A binder for this site has to cover a small nonpolar patch while accommodating the charged side chains around it. The target is an integrase DNA-binding domain-containing protein from Pseudomonadota, possibly a single domain of it. A helix and the following loop present alanine, leucine, isoleucine and proline among arginines and acidic residues. Every structure here is computed, and each statement about binding is drawn from those models rather than from measurement.

Target sequence: MALTDTAIKQAKPASKPYTFTDGDGLSLQVPTTGSKRWHFRFYWHDKQLRISLGIYPNVSLKEASQRREAARALVADNIDPRSRRQQYA

Starting minibinder, 71 residues: NEEEGEEEDAESVKMENKMIKVAKKLLKKGEKKMARFVVDLAMEWAKDMKSKKNRKKIIKALEAVKAKLNQ

The two are predicted to dock like this:
């Protein structure tokens, strides 16, 4: 599904989790229960990993894009962008 | 003890200094929200440092960058 402000604001839980994506590693997951979550998917030392960038709407689409770029800058400098919580989850 | 904590923190200190450098570069480019994200992440990592000396030093450096973000 396309990642737009209108679509994500109106998105409601379904029987299974689903995602909006921009095709450049950023996605918003709509769970069956609870808050919509931003993720960044990236490649790290031969693995594809995913990190949380925050919770919608506290983190807007614009800010999630900015956080994705910040995380990408960390990866480019060989810095693991995962939070403490994400590494233990 | 503090000496063991300092040795155990060696890789963490190196990583923290890299994150501070990234945050400063982003700040120079005017990317304040990106820099804030990096600083906040580095703060979370600093909480797990074993040495009180290392933790205080790193947090002080991060707070200095954070203060510039608020200007």

The binder lays two helices across the site. The first meets target Leu74, Asp77 and Ile79, and the second runs from target Gln66 over Ala70 to Arg84. All binder residues discussed are numbered below 50, and all target residues above 50. Each variant is built on and compared with the template, the best design so far.

The first variant is p.Ser12Asp + p.Val22Ile + p.Met34Glu. Binder Ser12 has no consistent partner, Val22 rests against target Leu74 and Asp77, and Met34 lies over Gln66, Glu69 and Ala70. The combination is a poorer predicted binder and cannot be placed reliably on the target. A carboxylate near target Glu69 could be repelled, but the three effects cannot be separated here.

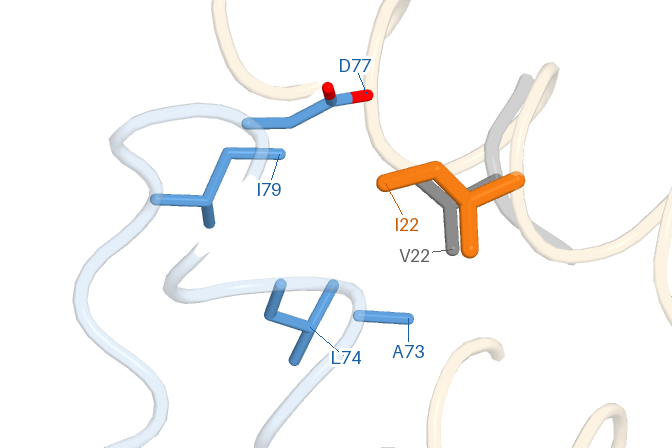
Binder p.Val22Ile, with the old side chain gray, the new one orange, and target Ala73, Leu74, Asp77 and Ile79 blue. Throughout, dashed lines are the polar contacts of just the one model drawn; a bond that most other predictions lack is treated as absent in the text.

In the second helix, p.Phe37Ala removes a ring that touches target Leu53, Arg67, Ala70 and Ala71. This is predicted to diminish binding. No well-defined binding mode remains, probably because a methyl group cannot fill the space between the target's strand and helix.

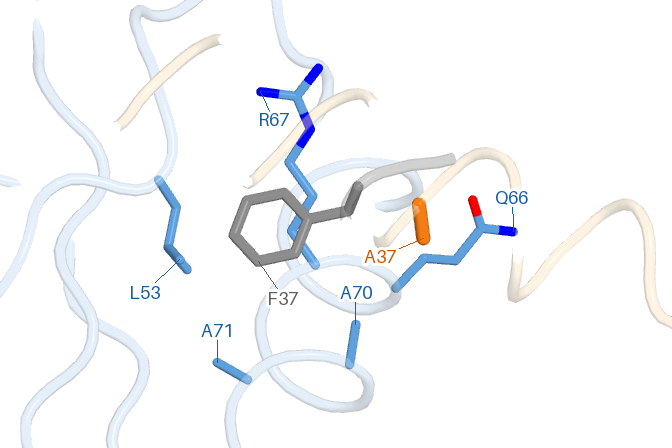
Binder p.Phe37Ala beside target Leu53, Arg67, Ala70 and Ala71.

With p.Met34Lys, an amine-tipped chain replaces the methionine lying on target Gln66, Glu69 and Ala70. The variant comes out far behind in the prediction, and its placement is uncertain. Although lysine might have paired with Glu69, the cost of stripping water from a charge near Ala70 may outweigh any attraction.

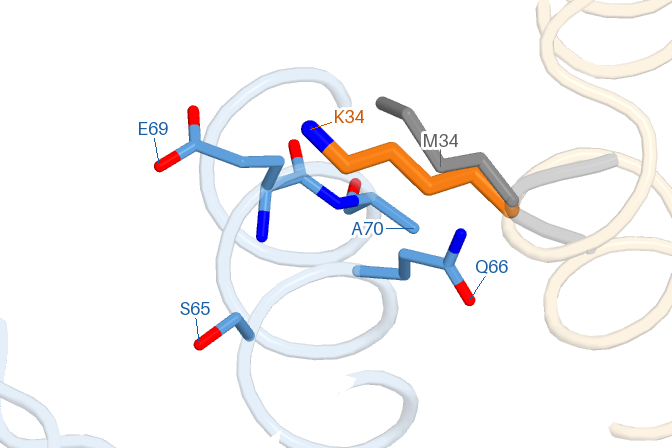
Binder p.Met34Lys, overlaid on the earlier design's pose, with target Gln66, Glu69 and Ala70.

Next comes p.Ser12Asp + p.Leu26Phe + p.Val38Ile. Of the original binder residues, only Val38 has a steady partner, target Leu74. The set is predicted to boost binding and becomes the template. Asp12 forms a salt bridge with target Arg84, Phe26 reaches Ala73, and Ile38 covers Ala70 as well as Leu74. Larger hydrophobic groups plausibly suit the low surface left by the target's alanines, though no single substitution can take the credit.

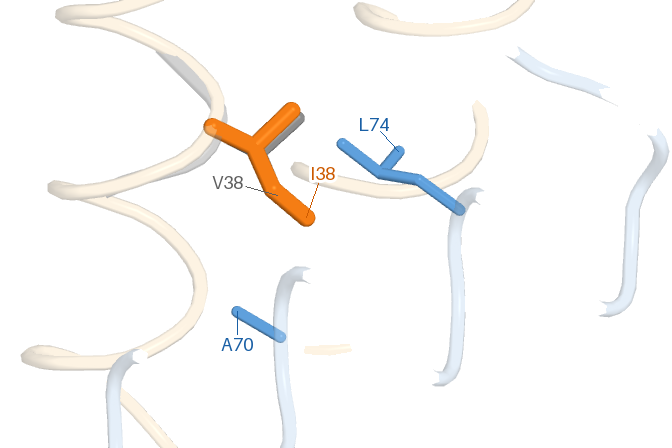
Binder p.Val38Ile with target Ala70 and Leu74.

The substitution p.Ile38Tyr puts an aromatic ring where isoleucine now meets target Ala70 and Leu74. This variant is predicted to bind much more weakly, with no dependable docking arrangement. The gap apparently accepts valine or isoleucine but is too tight for a long, rigid phenol.

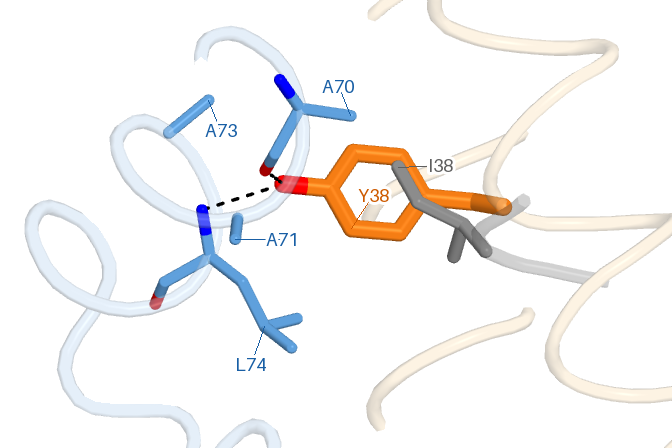
Binder p.Ile38Tyr facing target Ala70, Ala71, Ala73 and Leu74.

One turn along, p.Leu41Arg changes the residue that leans on Pro81 and Ser83 in the target's loop. Predicted binding is essentially unchanged, and the template keeps leucine. The arginine hydrogen-bonds to the backbone of target Ser52 and Pro81, while binder Trp45 picks up Gln87. These gains may simply repay the loss of leucine's nonpolar contact.

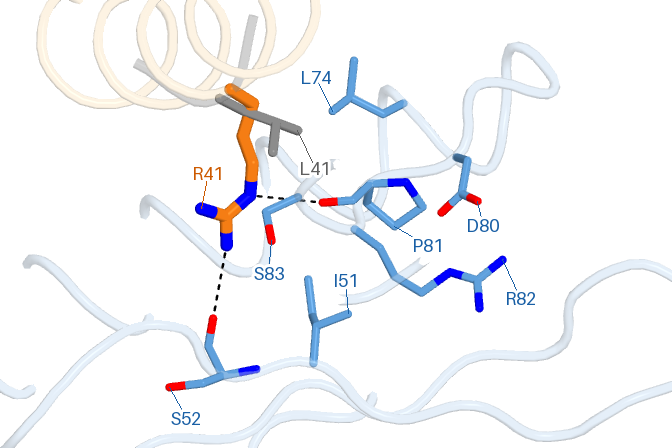
Binder p.Leu41Arg among target Ser52, Pro81, Arg82 and Ser83.

The variant p.Phe37Tyr adds a hydroxyl to the ring seated among target Leu53, Arg67, Ala70 and Ala71. It comes out level in the prediction, so phenylalanine stays. Tyrosine keeps Arg67 and Ala70 but gives up the other contacts, suggesting that having a ring here matters more than its exact seating.

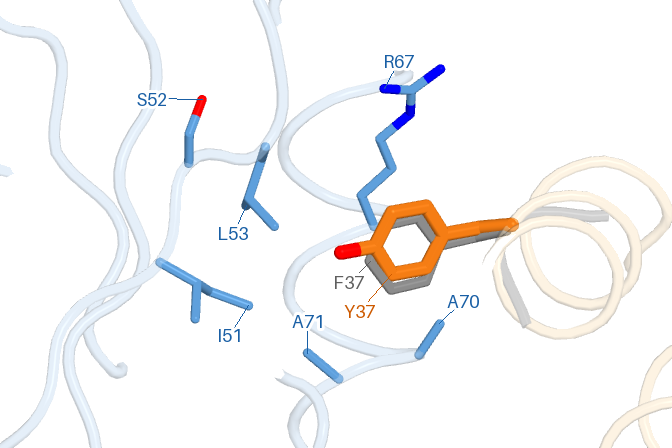
Binder p.Phe37Tyr with target Leu53, Arg67, Ala70 and Ala71.

On the first helix, p.Met15Phe replaces a side chain resting on target Ile79. The change is computed to be unfavorable. The ring only grazes Asn78 and Ile79, and binder Phe37 loses contact with target Ala71. Flexible methionine probably follows the contour of this loop more easily than a flat ring can.

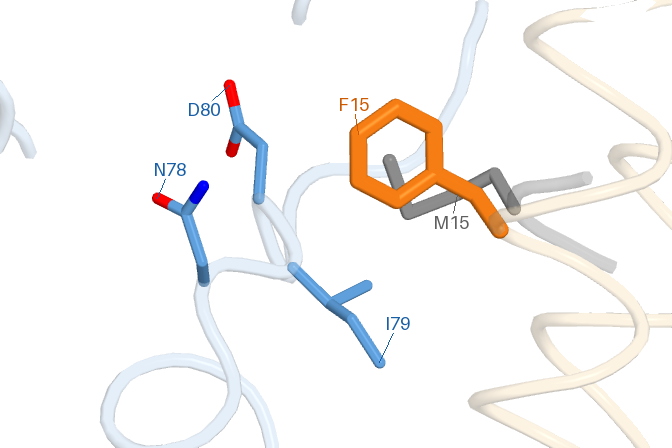
Binder p.Met15Phe near target Asn78, Ile79 and Asp80.

With p.Met34Ala, the chain spanning target Gln66, Glu69 and Ala70 is cut to a methyl group. The result is a better predicted binder and is carried forward. Ala34 touches Gln66, both it and binder Lys33 make backbone hydrogen bonds to that glutamine, and Phe26 extends to target Glu69. Removing bulk seems to give Gln66 access to the main chain at the start of the binder's second helix, which methionine or lysine could obstruct.

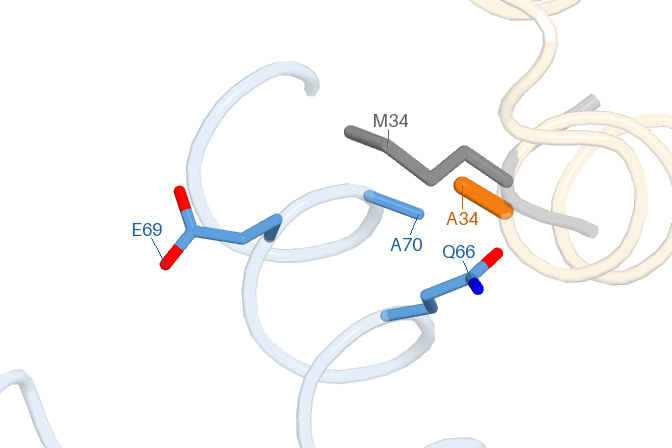
Binder p.Met34Ala opposite target Gln66, Glu69 and Ala70.

Now p.Val22Ile is made alone, in a template where the valine contacts target Leu74. It comes out ahead in the prediction and joins the template. Ile22 lies against target Asp77, and binder Glu31 gains contact with Gln66, although Trp45 loses its hydrogen bond to the Arg82 backbone. The extra carbon may adjust how the helices settle, but the contacts offer no clear explanation. Since Asp12 and Ile22 are both now accommodated, Glu34 becomes the likeliest liability in the first variant.

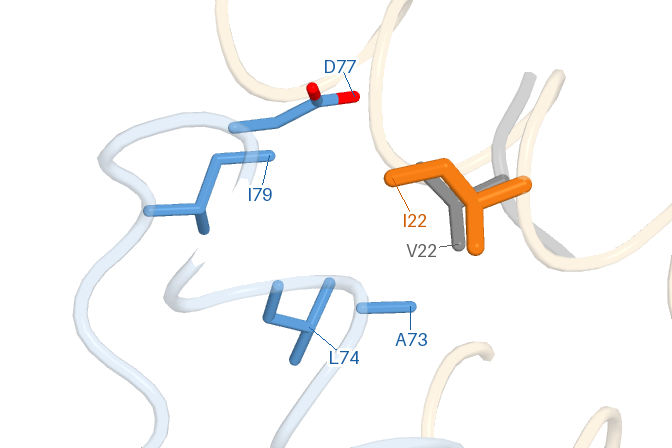
Binder p.Val22Ile alongside target Ala73, Leu74, Asp77 and Ile79.

The substitution p.Phe37Met offers a flexible hydrophobic chain in place of the ring contacting target Leu53, Arg67, Ala70 and Ala71. It is predicted to diminish binding. Methionine retains only Arg67 and Ala71. Taken with the alanine result, this suggests that the hollow needs the breadth of a ring as well as nonpolar character.

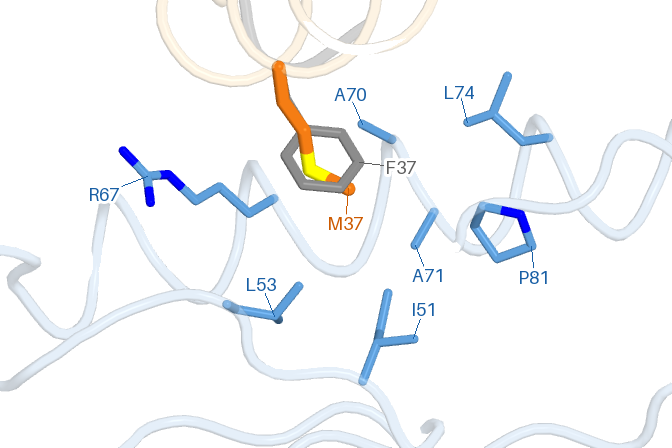
Binder p.Phe37Met surrounded by target Leu53, Arg67, Ala70 and Ala71.

Further along, p.Trp45Glu exchanges an indole lying against target Asp80 and Arg84 for a carboxylate. The prediction is about the same, and tryptophan is retained. Glu45 merely brushes Arg82 and Arg84, while binder Glu44 loses its Ser83 contact and its hydrogen bond to the Arg84 backbone. General attraction to the nearby arginines may offset these losses.

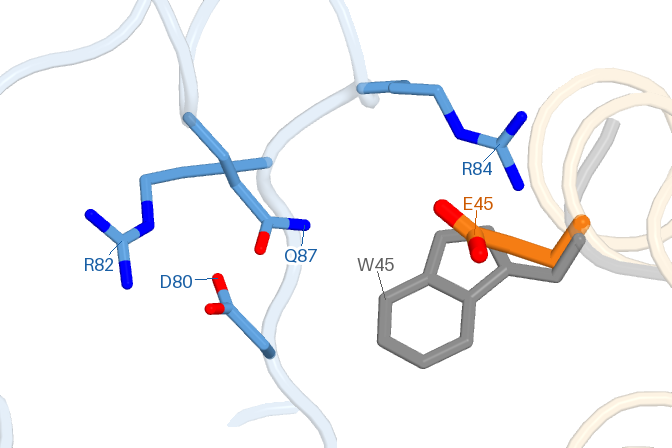
Binder p.Trp45Glu with target Asp80, Arg82, Arg84 and Gln87.

The combination p.Ile22Val + p.Phe26Leu + p.Phe37Tyr involves both helices. Binder Ile22 touches target Asp77, Phe26 covers Glu69, Ala70 and Ala73, and Phe37 fills the hollow by Leu53. This is a far poorer predicted binder. Val22 still meets Asp77 and Tyr37 meets Leu53 and Arg67, but Leu26 has no lasting contact. Binder Glu31 leaves Gln66, and Lys33 loses its bonds to Glu63 and Gln66, although Asp12 regains a salt bridge to Arg84. Losing the ring at position 26 is a plausible cause, but it is not tested alone.

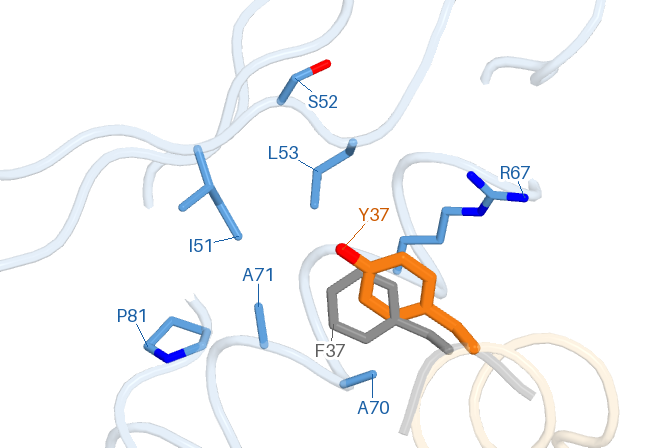
The p.Phe37Tyr substitution of this combination, with target Leu53, Arg67, Ala70 and Ala71.

Made singly on the present template, p.Phe37Tyr again alters the ring touching target Leu53, Arg67, Ala70 and Ala71. It is computed to be neutral and is not adopted. Tyrosine holds all of those partners except Ala71. The preceding loss therefore probably arises at binder positions 22 and 26, or from the substitutions acting together.

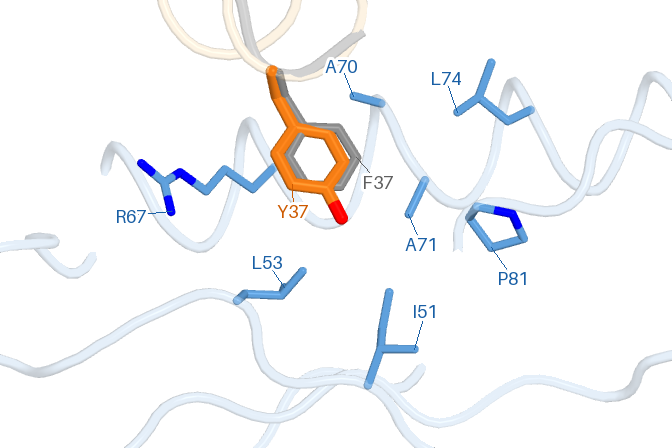
Binder p.Phe37Tyr amid target Leu53, Arg67, Ala70, Ala71 and Leu74.

With p.Ile22Tyr, a phenol replaces the branched chain beside target Asp77. Predicted binding hardly moves, and isoleucine stays. Tyr22 touches Ala73 and Asp77 and hydrogen-bonds to the latter. Binder Lys18 also forms a salt bridge with Asp77, and Trp45 reaches Gln87. Such polar pairs compete with water, which may explain why they bring no net gain.

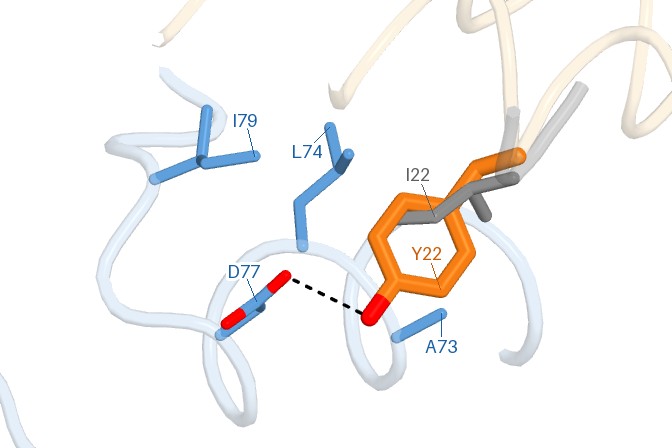
Binder p.Ile22Tyr next to target Ala73, Leu74, Asp77 and Ile79.

Another variant combines p.Phe26Arg + p.Lys33His + p.Leu41Phe. Binder Phe26 covers target Glu69, Ala70 and Ala73, Lys33 bonds to Glu63 and Gln66, and Leu41 rests on Pro81 and Ser83. The set is computed to be strongly unfavorable. Arg26 only skims Glu69 and Ala73, and His33 keeps the backbone hydrogen bond but not the salt bridge. Phe41 meets target Leu74, Pro81 and Arg82, while binder Ile38 loses Leu74. At target Arg84, Asp12 gains a salt bridge and Glu44 loses its hydrogen bond. Uncovered alanines, a lost charge pair and crowding near Leu74 could each contribute.

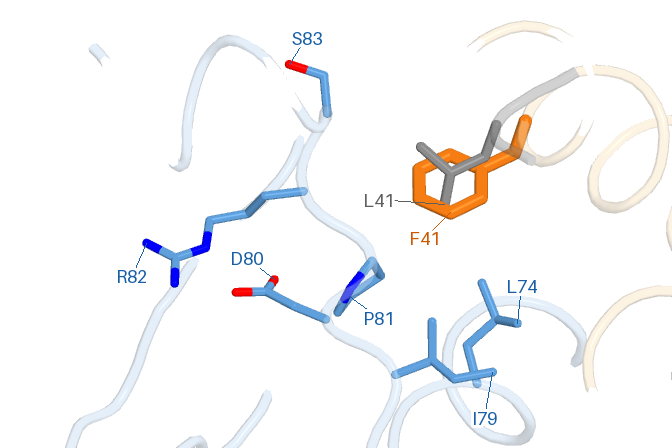
Binder p.Leu41Phe against target Leu74, Pro81, Arg82 and Ser83.

In p.Lys33Met + p.Ala34Leu + p.Phe37Arg, the changes cluster early in the second helix. Binder Lys33 pairs with target Glu63, Ala34 sits against Gln66, and Phe37 lies among Leu53, Arg67, Ala70 and Ala71. The variant falls far behind in the prediction and finds no convincing position on the target. Arginine would bring positive charge into a largely nonpolar hollow beside Arg67, leucine restores bulk near Gln66, and methionine cannot form a salt bridge. Their shares in the loss are unknown.

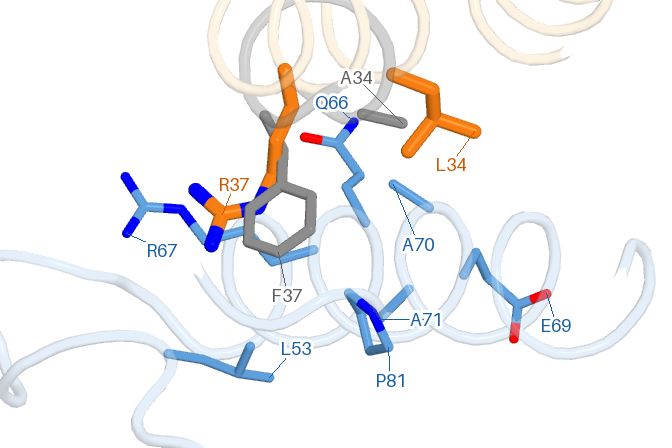
Binder p.Ala34Leu + p.Phe37Arg with target Leu53, Gln66, Arg67 and Ala70.

Back on the first helix, p.Met19Tyr replaces a methionine touching target Leu74 and Ile79. The variant is predicted to bind far more weakly. Tyr19 keeps both partners and adds a hydrogen bond to the Asp80 backbone, and binder Trp45 gains Gln87, but Lys33 separates from target Gln66. The local contacts do not explain so large a loss; perhaps the ring levers the other end of the interface away.

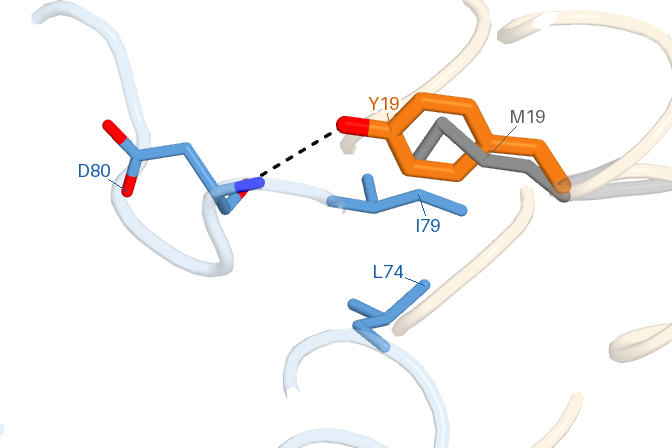
Binder p.Met19Tyr beside target Leu74, Ile79 and Asp80.

The best design overall carries p.Ser12Asp + p.Val22Ile + p.Leu26Phe + p.Met34Ala + p.Val38Ile. It is predicted to bind much more tightly than the starting design, and its interface is modelled with confidence.

Final sequence: NEEEGEEEDAEDVKMENKMIKIAKKFLKKGEKKAARFIVDLAMEWAKDMKSKKNRKKIIKALEAVKAKLNQ

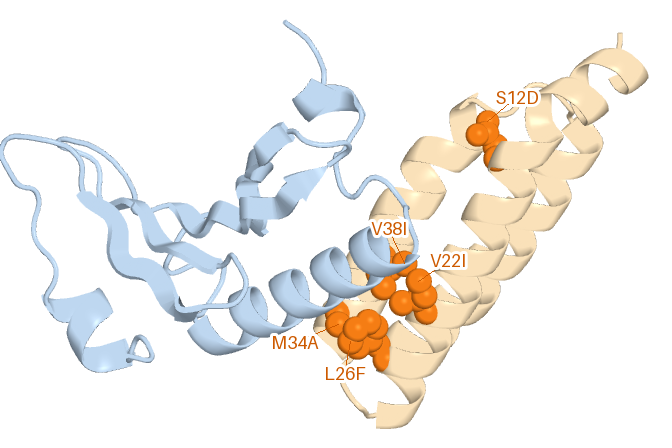
The whole final complex, with the target pale blue, the binder pale orange and side chains that differ from the start as orange spheres.

The predictions favor a closely fitted nonpolar center over target Ala70, Ala71, Ala73 and Leu74. On the binder, that means phenylalanine or tyrosine at position 37, a medium branched chain at 38 and probably phenylalanine at 26, although that position changes only in combinations. Isoleucine is preferred to valine at 22, with tyrosine comparable, and the methionines at 15 and 19 suit target Ile79 better than the rings tried. Alanine at 34 appears to let target Gln66 reach the binder's backbone, while neighboring Lys33 pairs with Glu63.

The end facing the target's loop is more permissive in the models. Binder Glu44 and Asp48 engage target Arg84, the Asp12 salt bridge does not persist in the final design, and arginine at 41 or glutamate at 45 is tolerated without benefit. The predictions argue against a long charged chain at 34, losing the ring at 37, and aromatic bulk at 15, 19 or 38. They also give little reason to add side-chain hydrogen bonds for their own sake, since the fit across both helices appears to matter more.